# Tuning a minibinder against an anti-sigma factor kinase

The target is an anti-sigma regulatory factor (a Ser/Thr protein kinase) from Streptomycetaceae, possibly a single domain of it: MPAANSESNQPGWYLVPTSPGFRLHLCVTAAAIAAVRRQVEDALREIAHPDTIAIVQLLMTELLTNALDACGSDAPVVVVLHASTTYIDLDVHDPDSSSLPAADTGMPDEWAVSGRGLPLVEALSTPPVRAEVTSLGKQIGCRIPNPAA

The starting design is a 79-residue minibinder: MSEEDKELMNKLFPEFDKKNKDFKKEIKAKGLSKEEKIKEFKKFSQDFYDKQVKKGAPEEVVEKVLQHMGFVFFLELLQ

Predicted complex (target, then binder):
Amino acid sequence: MPAANSESNQPGWYLVPTSPGFRLHLCVTAAAIAAVRRQVEDALREIAHPDTIAIVQLLMTELLTNALDACGSDAPVVVVLHASTTYIDLDVHDPDSSSLPAADTGMPDEWAVSGRGLPLVEALSTPPVRAEVTSLGKQIGCRIPNPAA
Amino acid sequence: MSEEDKELMNKLFPEFDKKNKDFKKEIKAKGLSKEEKIKEFKKFSQDFYDKQVKKGAPEEVVEKVLQHMGFVFFLELLQ
């Protein structure tokens, strides 16, 4: 049987596998972040080096922790992961349009944030981190090299 | 949200995804601007909302499902 049986027991968890990754809808909690880390491992096991998987897991944890902190427990979040032979792209969308990461986003001065919200993500991804405000919230995305898969 | 509400969300997500596949094909064929695509998505989403609420789904649950699917729409629109 496919691995979908363990995901069916998580209320508020909707996983859509893609050929090289997944789209995941969740109500964000600390426990859900741990489950996302497991999903990253499952999706990348055959196509990325374990060191690369660990980096993606760390970045995903940082992005989801920021979403949890900004939006509160059970906030609607969408995670998209796409892998290729060259890069792994990950995106997190959350409902908080009032804050953006401290990375260079090109936003007006009134949007500048005190301190650095995502320094680890900037350090580990191919710069720059993408950040977009939408009418429904914000999307934070980053790209990680996928060497020697 | 209650566990019951989250279970209902899990049933509504695939229903929306199925209709959204047809919506995306229809919109792609029309060559619309970003603003026009947003307008069409709002109409599509309102229709989904109205039908699910008429069937007895709690408004808050349907709104949450539409928040999730709006995120997907904007993610795809920005690419």

The site is a face of strands and their neighboring loops. Helix 1 of the binder lies along the target's Gln10 to Tyr14 and reaches Arg23, Cys27 and Asp74. Helix 3 crosses the target's His25, Pro76, Val78 and His93 and extends to the loop around Leu136. All structures and outcomes here come from computation, and none has been measured.

## Step 1: Q67E

The binder's Gln67, in helix 3, rests against the target's Pro76. What happens when Q67E gives it a negative charge?

The design becomes a poorer predicted binder. The model cannot place it on the target with confidence, so there are no reliable contacts to explain the loss. The starting design remains the running best.

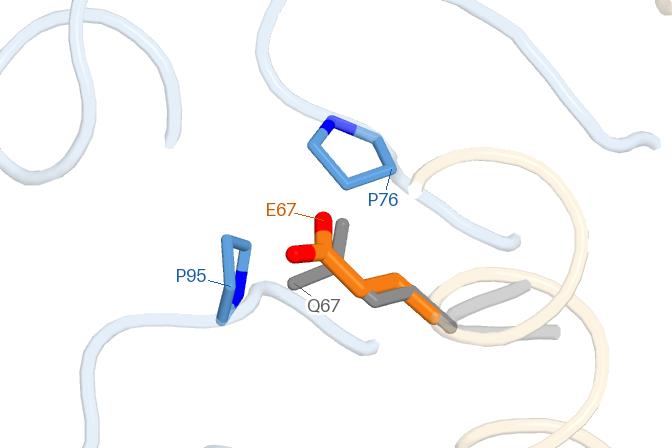
Q67E beside the target's Pro76 and Pro95, with the old side chain in gray, the new one in orange and target residues in blue. Each close-up shows one of several predicted models, with close polar atoms joined by dashes; the text counts only contacts that most of the models share.

## Step 2: F74E

The binder's Phe74, in helix 3, lies against the target's Thr134 and Leu136. How does F74E, an acid in place of a ring, fare?

The modelled interface improves greatly. Glu74 keeps both contacts and hydrogen-bonds to Thr134, Ser135 and the backbone of Ser135 and Leu136. Hydroxyls and backbone amides are natural partners for a carboxylate, so the gain probably comes from satisfying polar groups that phenylalanine cannot. F74E joins the running best.

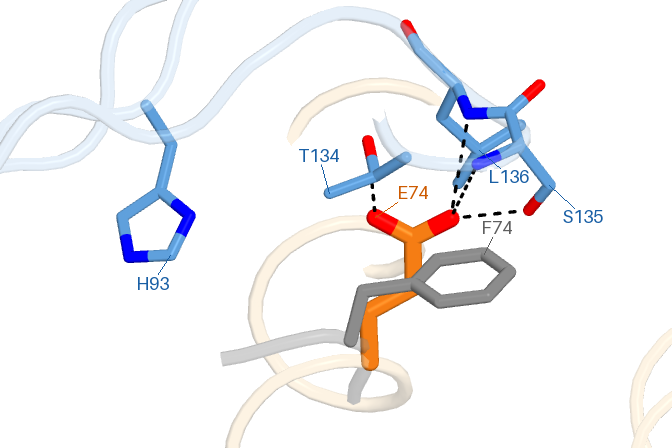
F74E with the target's His93, Thr134, Ser135 and Leu136.

## Step 3: D17N

In helix 1, the binder's Asp17 touches and hydrogen-bonds to the target's Tyr14 and forms a salt bridge with Arg23. What does the neutral amide of D17N do?

Predicted affinity falls. Asn17 keeps the Tyr14 contacts, but the salt bridge to Arg23 becomes an ordinary hydrogen bond. With the shape nearly unchanged, the missing charge is the likely cause, and Asp17 stays.

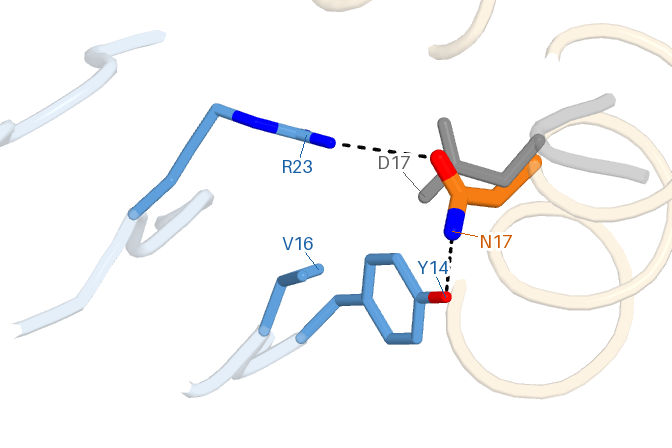
D17N with the target's Tyr14, Val16 and Arg23.

## Step 4: D17E

D17E lengthens the same binder aspartate, partner of the target's Tyr14 and Arg23. Does the extra reach matter?

The calculation rates the two about equally. Glu17 retains the hydrogen bond and the salt bridge, although it no longer nestles against Tyr14 and some neighboring contacts slip. Charge appears to matter more than length here. The running best keeps Asp17.

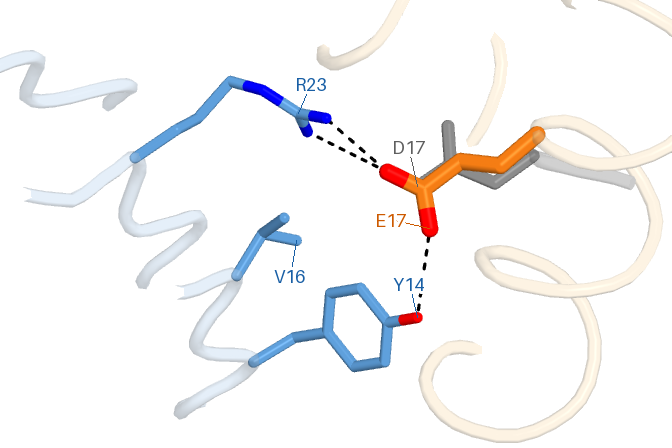
D17E with the target's Tyr14, Val16 and Arg23.

## Step 5: F71Q

The binder's Phe71, in helix 3, sits among the target's Val78, His93, Asp94, Pro95 and Leu136. What follows when F71Q puts a polar side chain there?

The modelled interface deteriorates sharply. Gln71 hydrogen-bonds to His93 and the Pro76 backbone and still touches Val78, but loses Asp94, Pro95 and Leu136. The new bonds apparently cannot replace a broad ring covering a largely nonpolar patch. Phe71 stays.

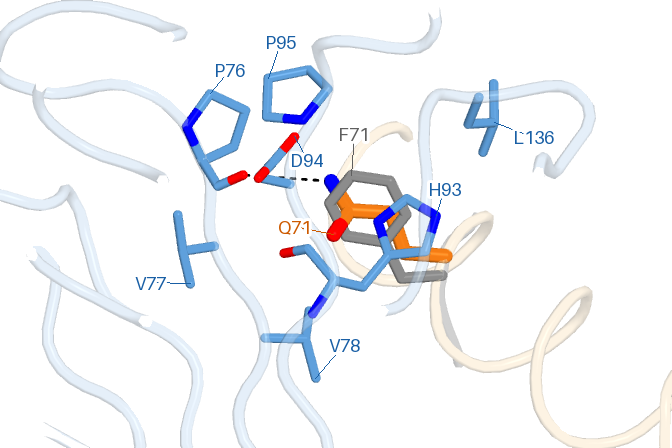
F71Q with the target's Pro76, Val78, His93, Asp94, Pro95 and Leu136.

## Step 6: N10F

The binder's Asn10, in helix 1, touches the target's Pro11 and hydrogen-bonds to the backbone of Gln10, Gly12 and Trp13. How does the large ring of N10F compare?

By the model, this design is less likely to bind. Phe10 touches Pro11 through Tyr14 and His25 through Cys27, but the hydrogen bonds vanish and the binder shifts. Its Lys6 leaves Pro11 and Gly12, and its Glu3 nears the target's like-charged Asp74. Wider contact seems a poor trade for an amide that secures the backbone, and Asn10 is retained.

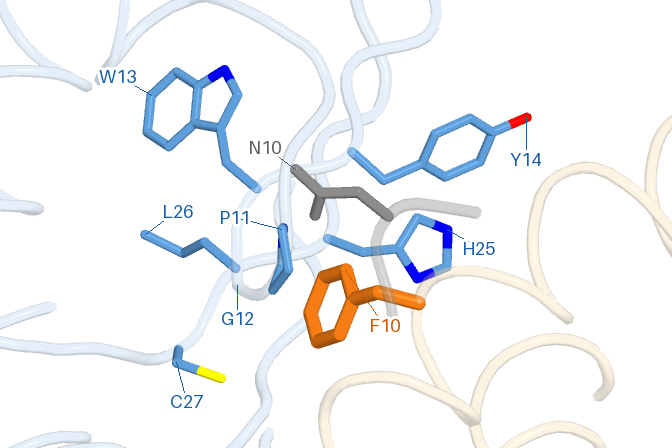
N10F with the target's Pro11 to Tyr14 and His25 to Cys27.

## Step 7: M69L

The binder's Met69, in helix 3, leans on the target's His25. What comes of M69L, a swap between nonpolar residues?

Predicted affinity drops steeply. Leu69 only grazes His25, suggesting that a shorter, branched side chain lacks methionine's reach. The mutation is set aside.

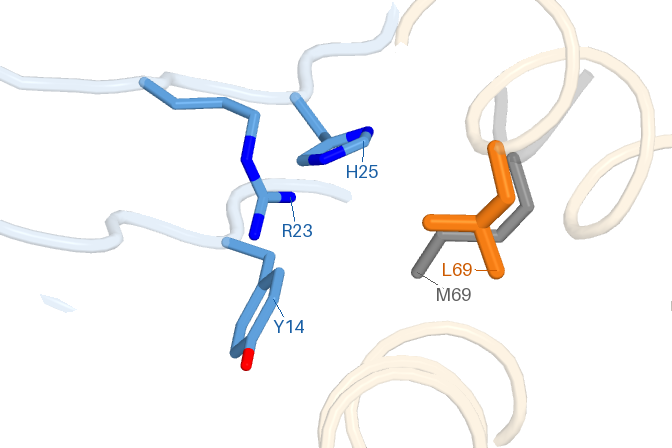
M69L with the target's Tyr14, Arg23 and His25.

## Step 8: E3R

Near the start of helix 1, the binder's Glu3 touches the target's Pro11. What is the effect of reversing its charge with E3R?

Predicted affinity is essentially unchanged. Arg3 also touches Pro11, and neither residue forms a salt bridge with the target, which may explain the indifference to charge. The running best keeps Glu3.

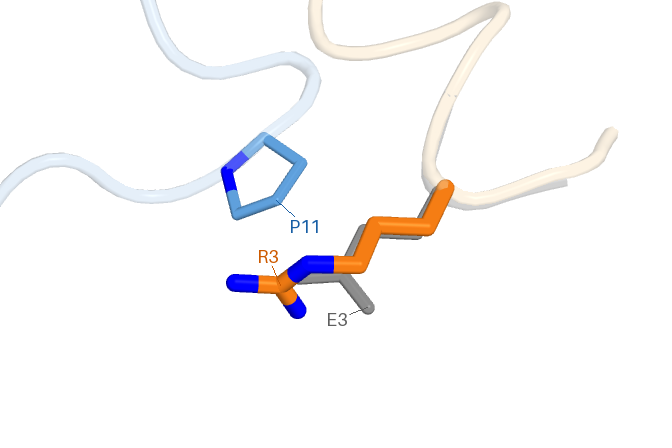
E3R beside the target's Pro11.

## Step 9: F13M

The binder's Phe13, in helix 1, lies against the target's Tyr14 and His25. How does the flexible chain of F13M perform there?

The calculation disfavors it. Met13 touches the same residues, but the binder's Lys6 loses contact with Gly12 and Cys27, and its Glu3 with Pro11. A rigid ring may fit these aromatic neighbors better and hold the helix in place. Phe13 remains.

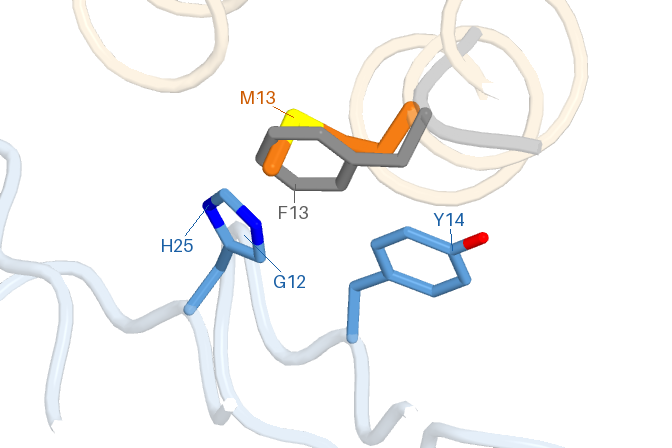
F13M with the target's Gly12, Tyr14 and His25.

## Step 10: M69I

M69I replaces the binder's Met69, which contacts the target's His25, with a residue branched close to the backbone. What results?

The design is a much poorer predicted binder. Ile69 makes no consistent contact with the target. As with leucine, the likely problem is that only the long, unbranched methionine reaches His25 well, so Met69 stays.

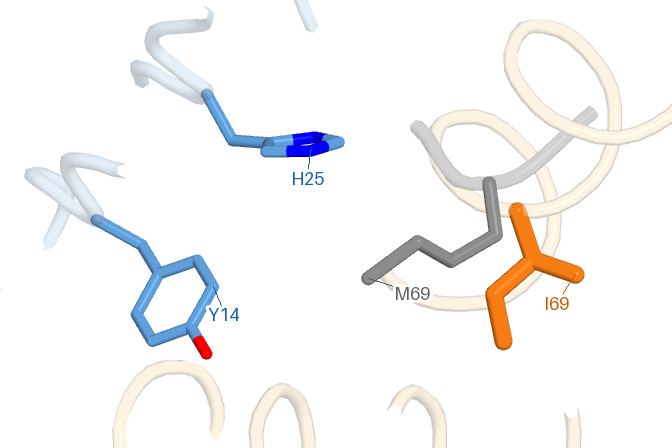
M69I with the target's Tyr14 and His25.

## Step 11: K6R

In helix 1, the binder's Lys6 touches the target's Pro11, Gly12 and Cys27, shares a backbone hydrogen bond with Gly12 and forms a salt bridge with Asp74. What does K6R change?

The calculation strongly disfavors the mutation. Arg6 keeps Pro11 and the salt bridge, but loses Cys27 and Gly12, including the backbone bond. Charge alone seems insufficient, and the bulkier head of arginine may not fit where lysine lies. Lys6 is kept.

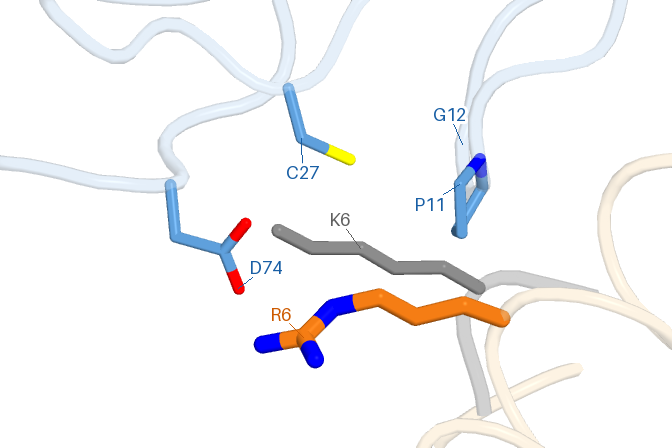
K6R with the target's Pro11, Gly12, Cys27 and Asp74.

## Step 12: L75Y

In the running best, Leu75 of helix 3 only brushes the target's Val80 and His93. What happens when L75Y puts a ring there?

Predicted affinity rises. Tyr75 settles against Val80, Asp91 and His93, and the binder's His68 gains contact with Val78. The ring probably covers strand surface that leucine leaves open. L75Y enters the running best alongside F74E.

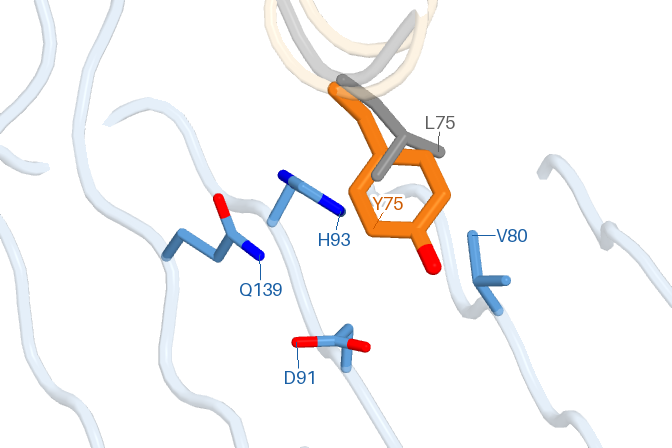
L75Y with the target's Val80, Asp91, His93 and Gln139.

## Step 13: Q67K

The binder's Gln67 still rests on the target's Pro76. How does a positive charge, through Q67K, fare?

The modelled interface is about as good as before. Lys67 reaches Pro95 and Leu136 as well as Pro76, but these added contacts bring no clear benefit. Gln67 stays.

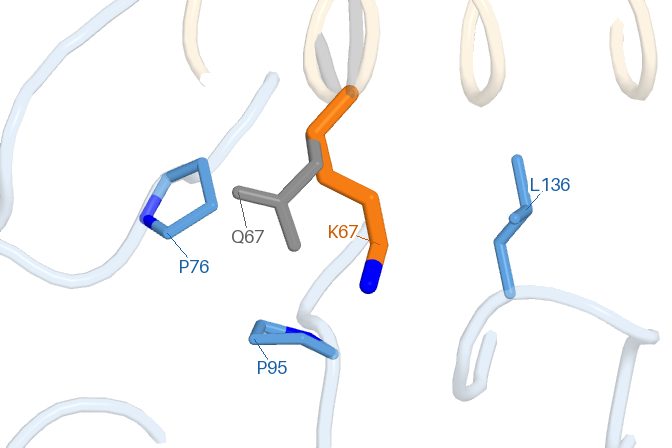
Q67K with the target's Pro76, Pro95 and Leu136.

## Step 14: Y75N

The binder's Tyr75 covers the target's Val80, Asp91 and His93. What does the small polar residue of Y75N do instead?

The modelled interface deteriorates. Asn75 touches His93 and hydrogen-bonds to Gln139, but gives up Val80 and Asp91, while the binder's Glu74 loses its bond to the Leu136 backbone. The new bond apparently does not repay these losses, and the running best keeps Tyr75.

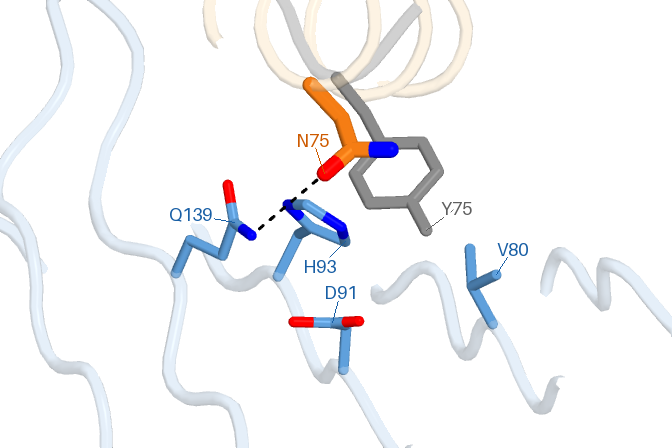
Y75N with the target's Val80, Asp91, His93 and Gln139.

## Step 15: Y75H

Y75H exchanges the binder's tyrosine, which lies against the target's Val80, Asp91 and His93, for a smaller, nitrogen-containing ring. How do they compare?

The calculation favors histidine. His75 keeps those contacts and adds a hydrogen bond to His93. It seems to combine the coverage that leucine and asparagine lack with a well-placed polar atom. The running best now carries Glu74 and His75.

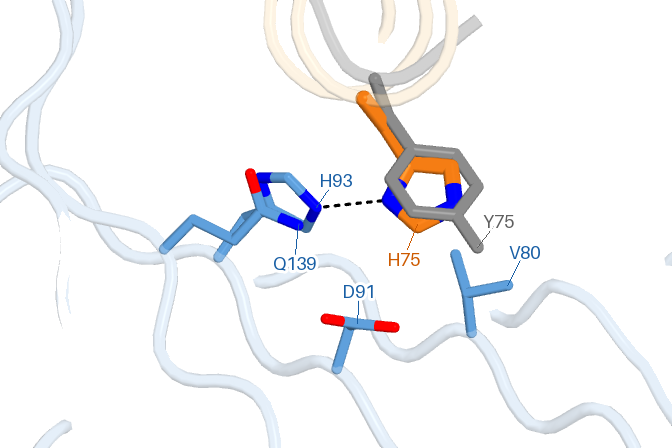
Y75H with the target's Val80, Asp91, His93 and Gln139.

## Step 16: V72Q

The binder's Val72, in helix 3, touches the target's Arg23. What is the effect of the longer, polar side chain of V72Q?

Predicted affinity holds about level. Gln72 keeps the contact and hydrogen-bonds to Arg23, while the binder's His68 loses touch with Val78. The gain and loss may cancel, and Val72 stays.

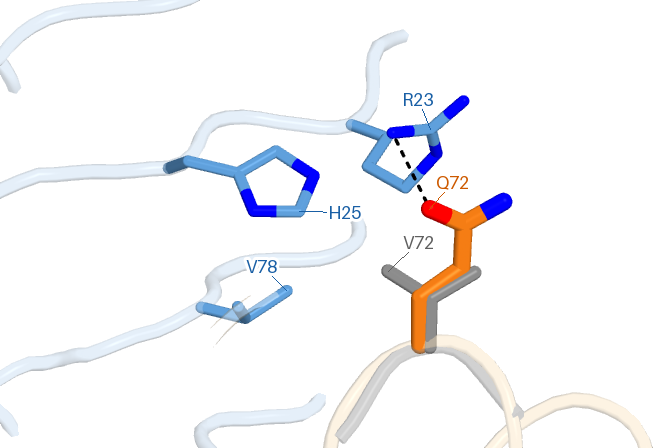
V72Q with the target's Arg23, His25 and Val78.

## The final design

The best design overall comes from step 15 and differs from the start by F74E and L75H. Its interface is modelled with confidence, and it is a far better predicted binder than the starting design.

Its sequence is: MSEEDKELMNKLFPEFDKKNKDFKKEIKAKGLSKEEKIKEFKKFSQDFYDKQVKKGAPEEVVEKVLQHMGFVFEHELLQ

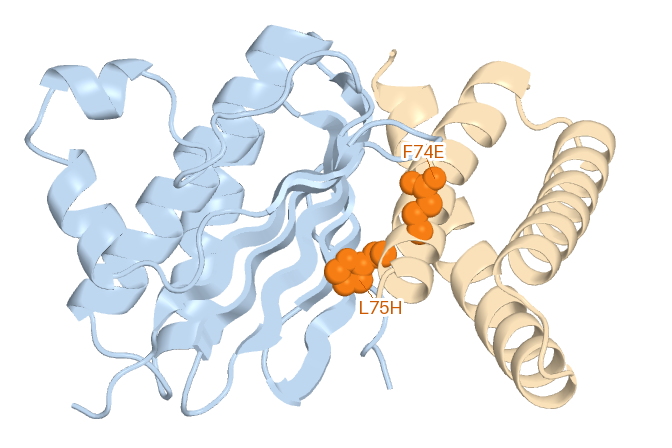
The final complex, with the target in pale blue, the binder in pale orange and the side chains that differ from the start as orange spheres.

## What this target wants from a binder

On helix 3, the predictions favor an acid at binder position 74, facing the target's Thr134 to Leu136 loop, and a ring at 75 against Val80, Asp91 and His93, with histidine the best tried. They also favor phenylalanine at 71, beside the target's Val78, Pro95 and Leu136, and methionine at 69 to reach His25. The binder's His68 hydrogen-bonds to His25 too, but its importance is untested.

On helix 1, the predictions favor lysine at 6 for the target's Gly12, Cys27 and Asp74, and asparagine at 10 for the backbone around Gly12. Position 13 does better with phenylalanine against Tyr14 and His25, and position 17 with either acid to pair with Arg23.

The calculation tolerates arginine at binder position 3, lysine at 67 and glutamine at 72. It disfavors arginine at 6, phenylalanine at 10, methionine at 13, glutamate at 67, leucine or isoleucine at 69, and amide side chains at 17, 71 and 75. Across this site, added hydrogen bonds bring a predicted gain only where the existing fit is preserved.